User: I have a 73-residue minibinder designed against a bacterial hydrolase. How does it sit on its target?

Target: MSTALIIVDIQNDYFKNGRMELVNPDKAATNAAKVLDWFRQNNKENIFHVQHIAADPALGFFLPDTKGAEIHETVQPLENEIMIIKHFPNSFLETDLESKLKEKGITKVIVVGMMTHMCIDATVRAAVDLGYETTLIEDACATRDMSYEGKTVTAEQVHYAFVSALNGMYCDVKSTEDFLQQN

Starting design: MVRYEDLTPLGQRMARAIKDDGNYYWFYHEVYGHPDRVEDFEPLFEFLLDNPEYSGEYLPYIERLYASWRARQ

A model of the two together, with the target as the first chain:
């Protein structure tokens, strides 16, 4: 019955001139903004912005008090929307996200954000393990090229490998268009 | 001077991940989360600080991480 939107790490360092620019982050953010707009018109009390702040400046991005750590303007939080600060990929780890979701009687979460293979993957798996019915809006997510032992996997391949692993077993995967048409 | 072959197996894997894959972030998170692994991290820090072909662009961040890690010991 009660559904929340969780927007993970759509922050300036993931965009042009940031310290960790992703592949096609603007397209993902535009789609996230469409989902956010729907929640603002239909379910405005249940919008959660998750902001990653580096616990140690040695991380090299999302540094405290920098423009890079600010939430990107496409999904700029409103005063009545809930802010969650995290220091690890899993949005539930050492945060008050779960206590706030429980306080509002949330049983289902819609997840958008960055990066597909890191904070999104960790957050979706944690939400499901905690018992939330979880939907991932895949085209509102972005990631980057990755490499292992000198073997490069493109951002597109990374994205769909992680999305396909989550789909069905862990969560329901939808496009932005499917989400908006079904609601 | 700490050489690559003087590193533990974990240290060697982390050094290669930084050099070959740009994966400094695994090292960062392990040091932050498991600061008591001195046998792995002390020689790895010394090696990375002395070997810029491994550290690459992350050298200033590794310097800062080492200072933070030592302060927590």

Expert: Binder helices 2 and 4 gather around the target loop running from Ala54 to Phe61, with binder Tyr24, Tyr28, Tyr61, Arg64 and Leu65 all touching target Ala58. From helix 1, binder Asp21 reaches a second target patch, Ser147 to Gly150. All structures and outcomes here come from computed complexes and their scoring, not from measurement.

User: What does Tyr24→Ala do to the binder?

Expert: Tyr24, in helix 2, rests against target Ala58 and hydrogen-bonds to its backbone. The variant scores below the starting design. It has no reliable pose, but alanine can supply neither the ring nor the hydroxyl, which probably accounts for the drop.

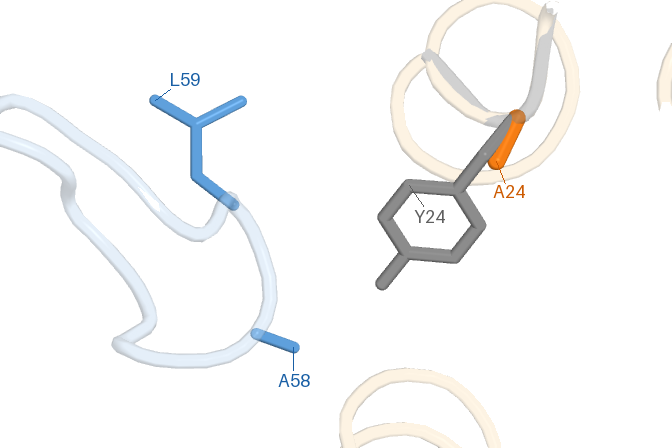
Tyr24→Ala overlaid on the earlier pose, with the old side chain gray, the new one orange, and target Ala58 and Leu59 blue. Each close-up shows one of several predicted models, with close polar atoms joined by dashes; only those that persist from model to model count as bonds in the text.

User: How about Asp21→Val?

Expert: Asp21 lies against target Ser147 and Tyr148, hydrogen-bonding to that serine and to the backbone of Glu149 and Gly150. Predicted binding is reduced, and the binder's placement becomes uncertain. A carboxylate suits a loop presenting backbone NH groups, so valine likely leaves them without a partner.

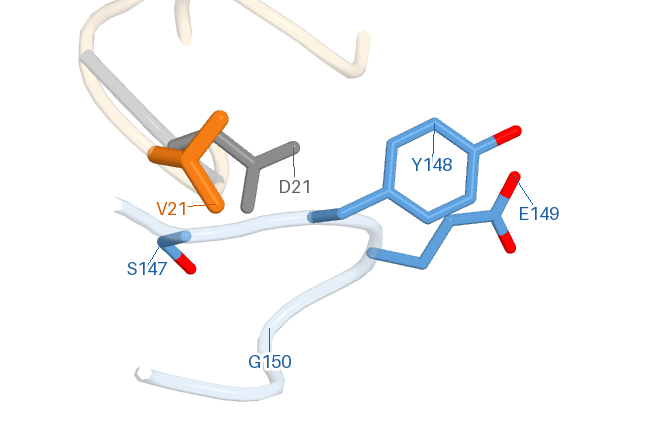
Asp21→Val overlaid on the earlier pose, beside target Ser147 to Gly150.

User: And Asp21→Thr?

Expert: This puts a small polar residue in place of the aspartate that bonds to target Ser147 and the adjoining loop. It also ranks lower than the start, without a dependable pose. One hydroxyl seems a poor substitute for two charged oxygens that can accept several hydrogen bonds.

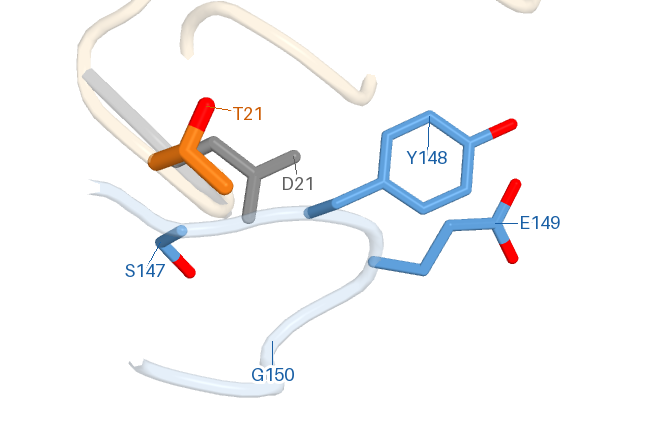
Asp21→Thr overlaid on the earlier pose, beside target Ser147 to Gly150.

User: What happens with Tyr28→Trp?

Expert: Tyr28, in helix 2, lies along target Asp56, Ala58 and Leu59 and hydrogen-bonds to the Asp56 backbone. Tryptophan comes out behind in the prediction. Its contacts cannot be trusted, though a larger ring with its donor in a different place may fit this loop poorly.

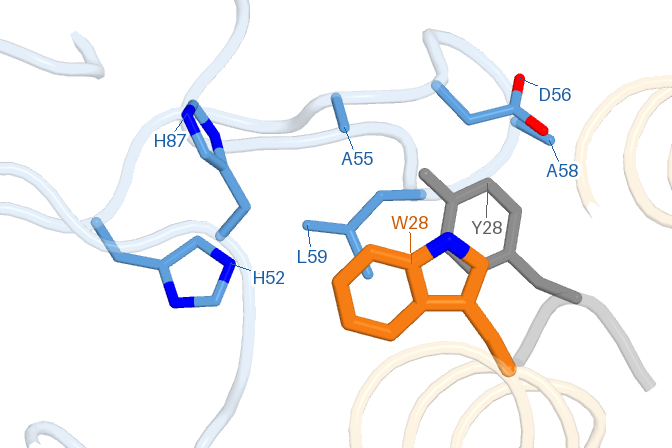
Tyr28→Trp among target residues including Asp56, Ala58 and Leu59.

User: What about Tyr32→Arg?

Expert: Tyr32, a turn further along helix 2, touches target Ala55 and Phe88. Predicted binding is essentially unchanged, so the start remains the current lead. Arginine forms a salt bridge with target Asp56 instead, perhaps gaining about as much as it gives up in nonpolar contact.

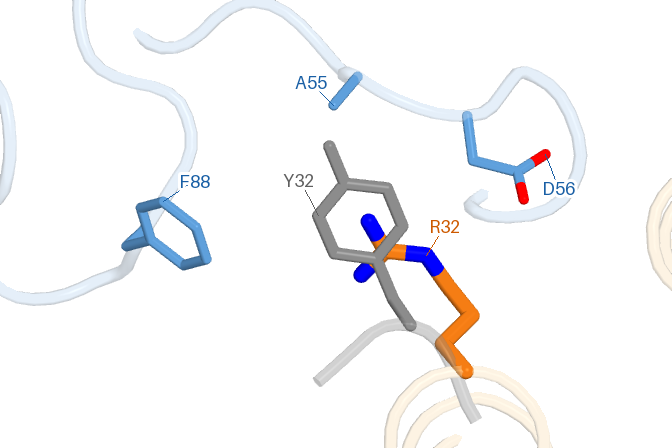
Tyr32→Arg with target Ala55, Asp56 and Phe88.

User: How does Tyr25→Ala/Tyr28→His fare?

Expert: Tyr25, also in helix 2, meets target Met20 and Phe61, while Tyr28 holds the target loop around Asp56. The pair scores below the current lead, and the complex is not convincingly placed. Both swaps shrink a contacting side chain, so either or both could be responsible.

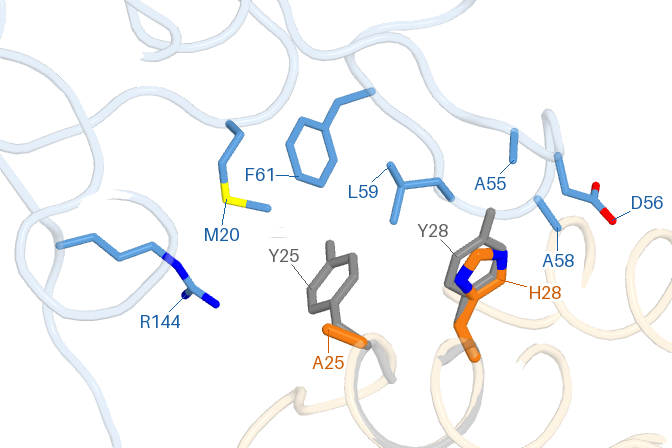
Tyr25→Ala/Tyr28→His overlaid on the earlier pose, near target Met20, Asp56, Leu59 and Phe61.

User: What does Arg64→Leu do?

Expert: Arg64, in helix 4, leans on target Pro57 and Ala58. This variant ranks higher and becomes the current lead. Leucine touches only Ala58, so added contacts do not explain the gain. Arginine has no salt bridge to the target here, and a compact, uncharged side chain may better suit this nonpolar spot.

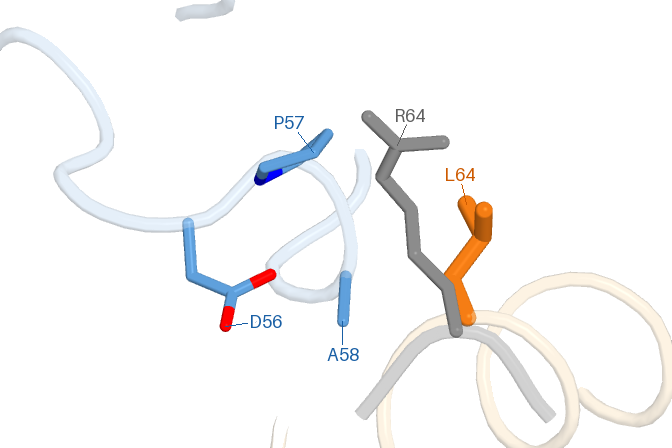
Arg64→Leu with target Asp56, Pro57 and Ala58.

User: With Leu64 in place, what about Tyr24→Glu?

Expert: Tyr24 still covers target Ala58 and bonds to its backbone. The variant scores far below the current lead and has no trustworthy pose. The tyrosine hydroxyl probably donates to a backbone carbonyl, which a charged glutamate cannot do, and the ring is gone too.

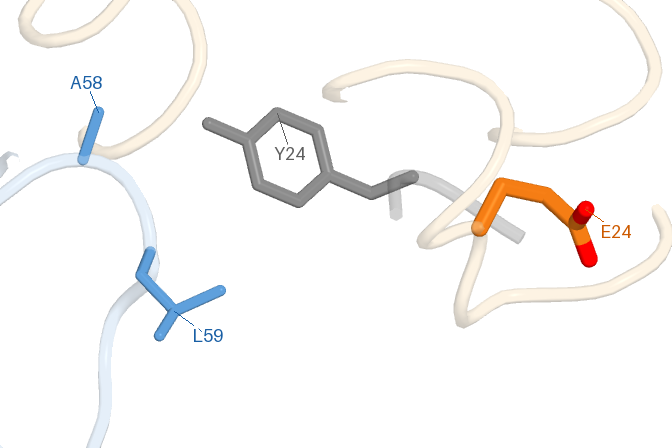
Tyr24→Glu overlaid on the earlier pose, beside target Ala58 and Leu59.

User: And Tyr24→Phe?

Expert: This keeps the ring that meets target Ala58 and removes the hydroxyl. Predicted binding is greatly reduced, again with uncertain placement. Since only one oxygen differs, the hydrogen bond to the target backbone looks central to this tyrosine's role.

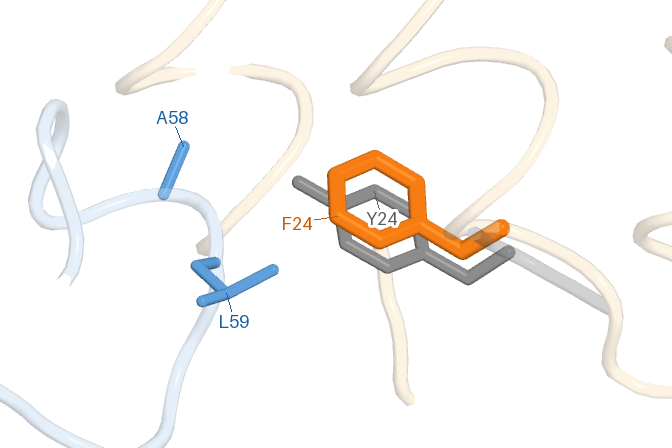
Tyr24→Phe with target Ala58 and Leu59.

User: What happens with His29→Phe?

Expert: His29 sits in helix 2 and makes no consistent contact with the target. The swap is predicted to be advantageous and is carried forward. Phenylalanine nestles among target His52, Leu59, Phe88 and Pro89, apparently filling a largely nonpolar pocket that the more polar histidine leaves unused. Binder Asp21 also gains a hydrogen bond to the backbone of target Tyr148, and binder Tyr28's bond to the Asp56 backbone, seen at the start, reappears.

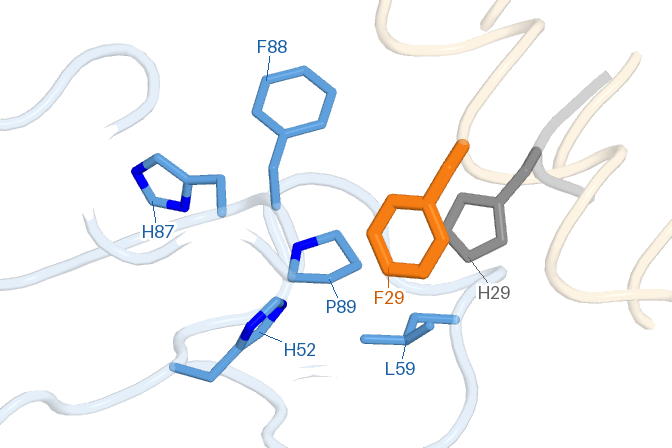
His29→Phe with target His52, Leu59, His87, Phe88 and Pro89.

User: How about Asp21→Glu/Tyr28→Ile?

Expert: Asp21 now bonds along target Ser147 to Gly150, and Tyr28 spans target Asp56, Ala58 and Leu59. The variant ranks lower than the current lead. Glutamate only grazes Ser147 and Gly150, while isoleucine reaches just Ala58. Binder Phe29 also loses target His52, Phe88 and Pro89. New hydrogen bonds, from binder Tyr25 to the target Leu59 backbone and binder Tyr32 to target Asp56, apparently fail to compensate. The two swaps' shares cannot be separated.

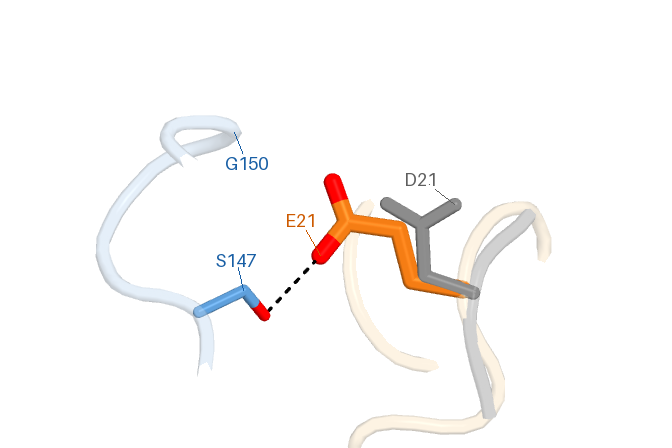
Asp21→Glu near target Ser147 and Gly150, with the old binder overlaid on the new pose.

User: What about Tyr32→Leu/Tyr61→Asn?

Expert: In the current lead, Tyr32 touches target Ala55, His87 and Phe88, and binder Tyr61, in helix 4, touches target Ala58 and Gly60. The pair comes out ahead in the prediction, and both swaps stay. Leucine keeps Ala55 and Phe88, while asparagine hydrogen-bonds to the Ala58 backbone. Binder Asp21 loses its side-chain bonds to target Ser147, Tyr148 and Gly150 but bonds to Ser147 through its own backbone. The gain may reflect asparagine's new bond, leucine's fit, or both.

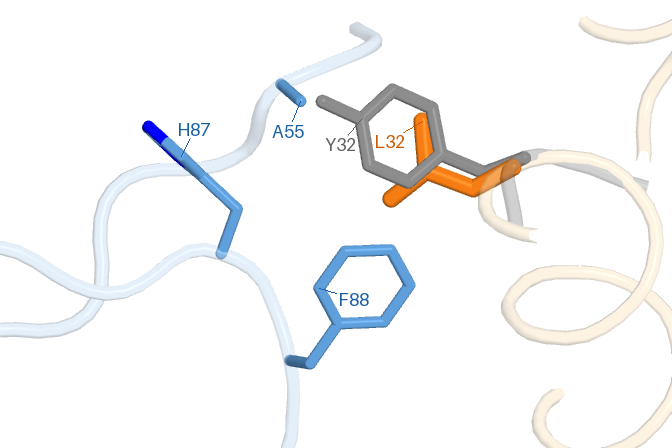
Tyr32→Leu with target Ala55, His87 and Phe88.

User: What does Ser68→Lys do?

Expert: Ser68, in helix 4, hydrogen-bonds to target Asp56. The swap is predicted to be damaging. Lysine nevertheless makes a salt bridge with Asp56 and bonds to the backbone of target Ala55, while binder Asp21 loses its backbone bond to target Ser147. These contacts do not clearly explain the result; restraining a long side chain and stripping water from its charge may cost more than the bridge returns.

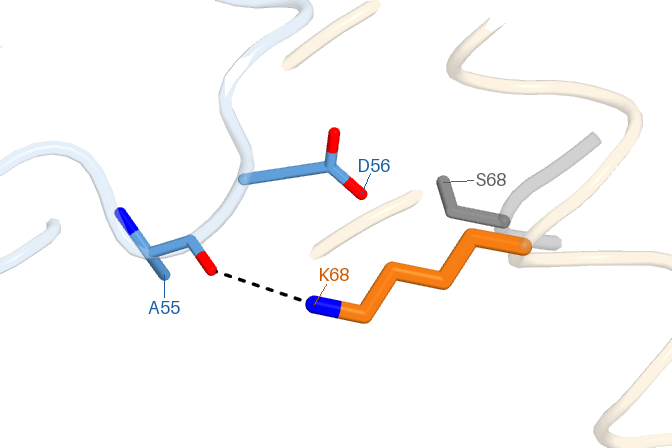
Ser68→Lys with target Ala55 and Asp56.

User: How does Asp21→Leu/Leu32→Tyr fare?

Expert: Asp21 contacts target Ser147, Tyr148 and Glu149, and Leu32 sits against target Ala55 and Phe88. This variant ranks far lower than the current lead, with no reliable pose. Tyr32 appears in earlier well-placed designs, whereas every variant lacking Asp21 falls behind. That points toward the lost carboxylate, although this pair does not isolate it.

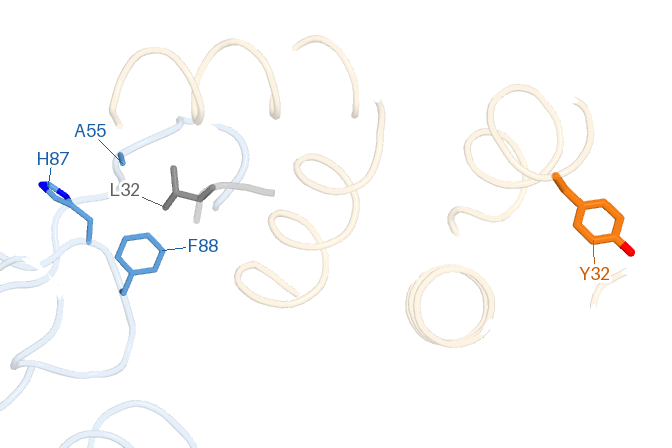
Leu32→Tyr overlaid on the earlier pose, near target Ala55, His87 and Phe88.

User: And Val2→Thr/Tyr25→Leu?

Expert: Val2 lies in a binder loop without lasting target contact, while Tyr25 touches target Met20, Leu59 and Phe61. Predicted binding is improved, making this the current lead. Leucine settles against target Phe61 and Met118, and threonine stays out of the interface. Binder Asp21 trades its backbone bond for renewed side-chain bonds to target Ser147 and Gly150. Leucine's fit on this hydrophobic patch is the likelier cause, though neither swap is tested alone.

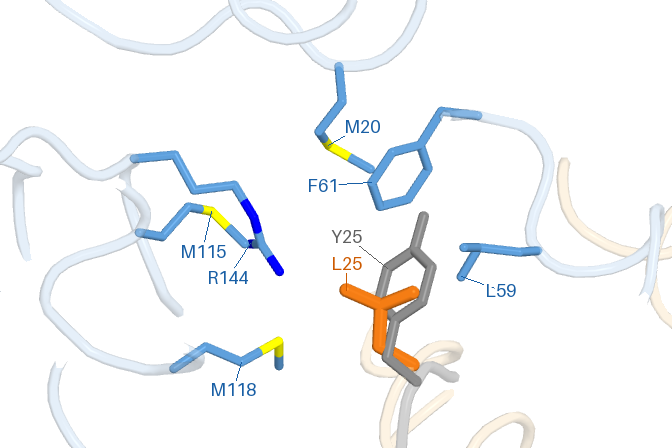
Tyr25→Leu among target residues including Met20, Leu59, Phe61 and Met118.

User: What about Tyr28→Met?

Expert: Tyr28 still lies across target Asp56, Ala58 and Leu59, bonded to the Asp56 backbone. Methionine comes out far behind in the prediction, and the binder's position is unresolved. A flexible nonpolar chain presumably cannot replace a rigid ring that both covers the loop and positions a hydroxyl.

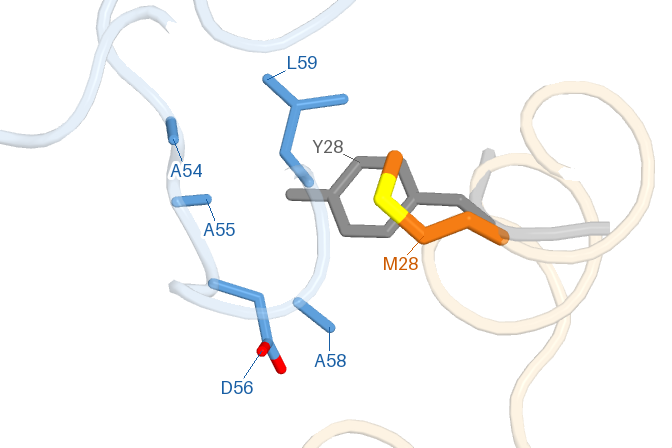
Tyr28→Met with target Ala54, Ala55, Asp56, Ala58 and Leu59.

User: Which design ranks highest overall?

Expert: The one carrying Val2→Thr/Tyr25→Leu/His29→Phe/Tyr32→Leu/Tyr61→Asn/Arg64→Leu. It scores far above the start, and its interface is predicted with confidence.

Its sequence is: MTRYEDLTPLGQRMARAIKDDGNYLWFYFEVLGHPDRVEDFEPLFEFLLDNPEYSGEYLPNIELLYASWRARQ

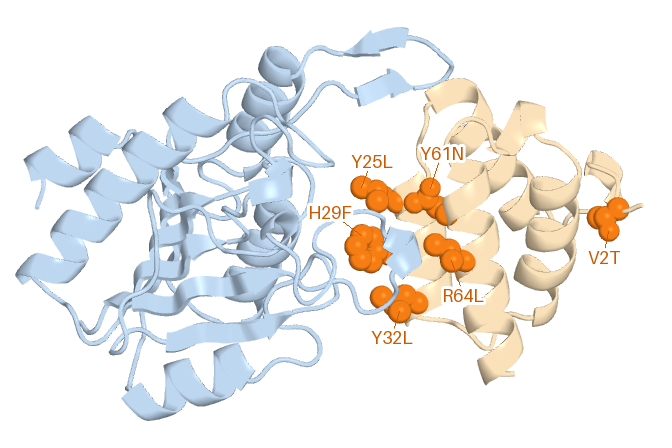
The whole final complex, with the target pale blue, the binder pale orange, and side chains that differ from the start as orange spheres.

User: So what does this target want from a binder?

Expert: The predictions favor well-placed hydrogen bonds to the target's loop backbones, with hydrophobic packing around them. On the binder, that means aspartate at 21 for target Ser147 to Gly150, tyrosine at 24 for the Ala58 backbone, and tyrosine at 28 for the Asp56 backbone. Small polar residues complete the set, with binder Asn61 bonding to target Ala58 and binder Ser68 to target Asp56.

For packing, the clearest support is for phenylalanine at binder position 29, among target His52, Leu59, Phe88 and Pro89, and leucine at 64, which joins binder Leu65 against target Ala58. Leucines at 25 and 32 also appear suitable, though they, like Asn61, are supported only by paired swaps.

The predictions disfavor replacing binder Asp21, Tyr24 or Tyr28, even with similar side chains. They also give no reward for a salt bridge to target Asp56: arginine at 32 is merely tolerated, and lysine at 68 ranks lower than serine.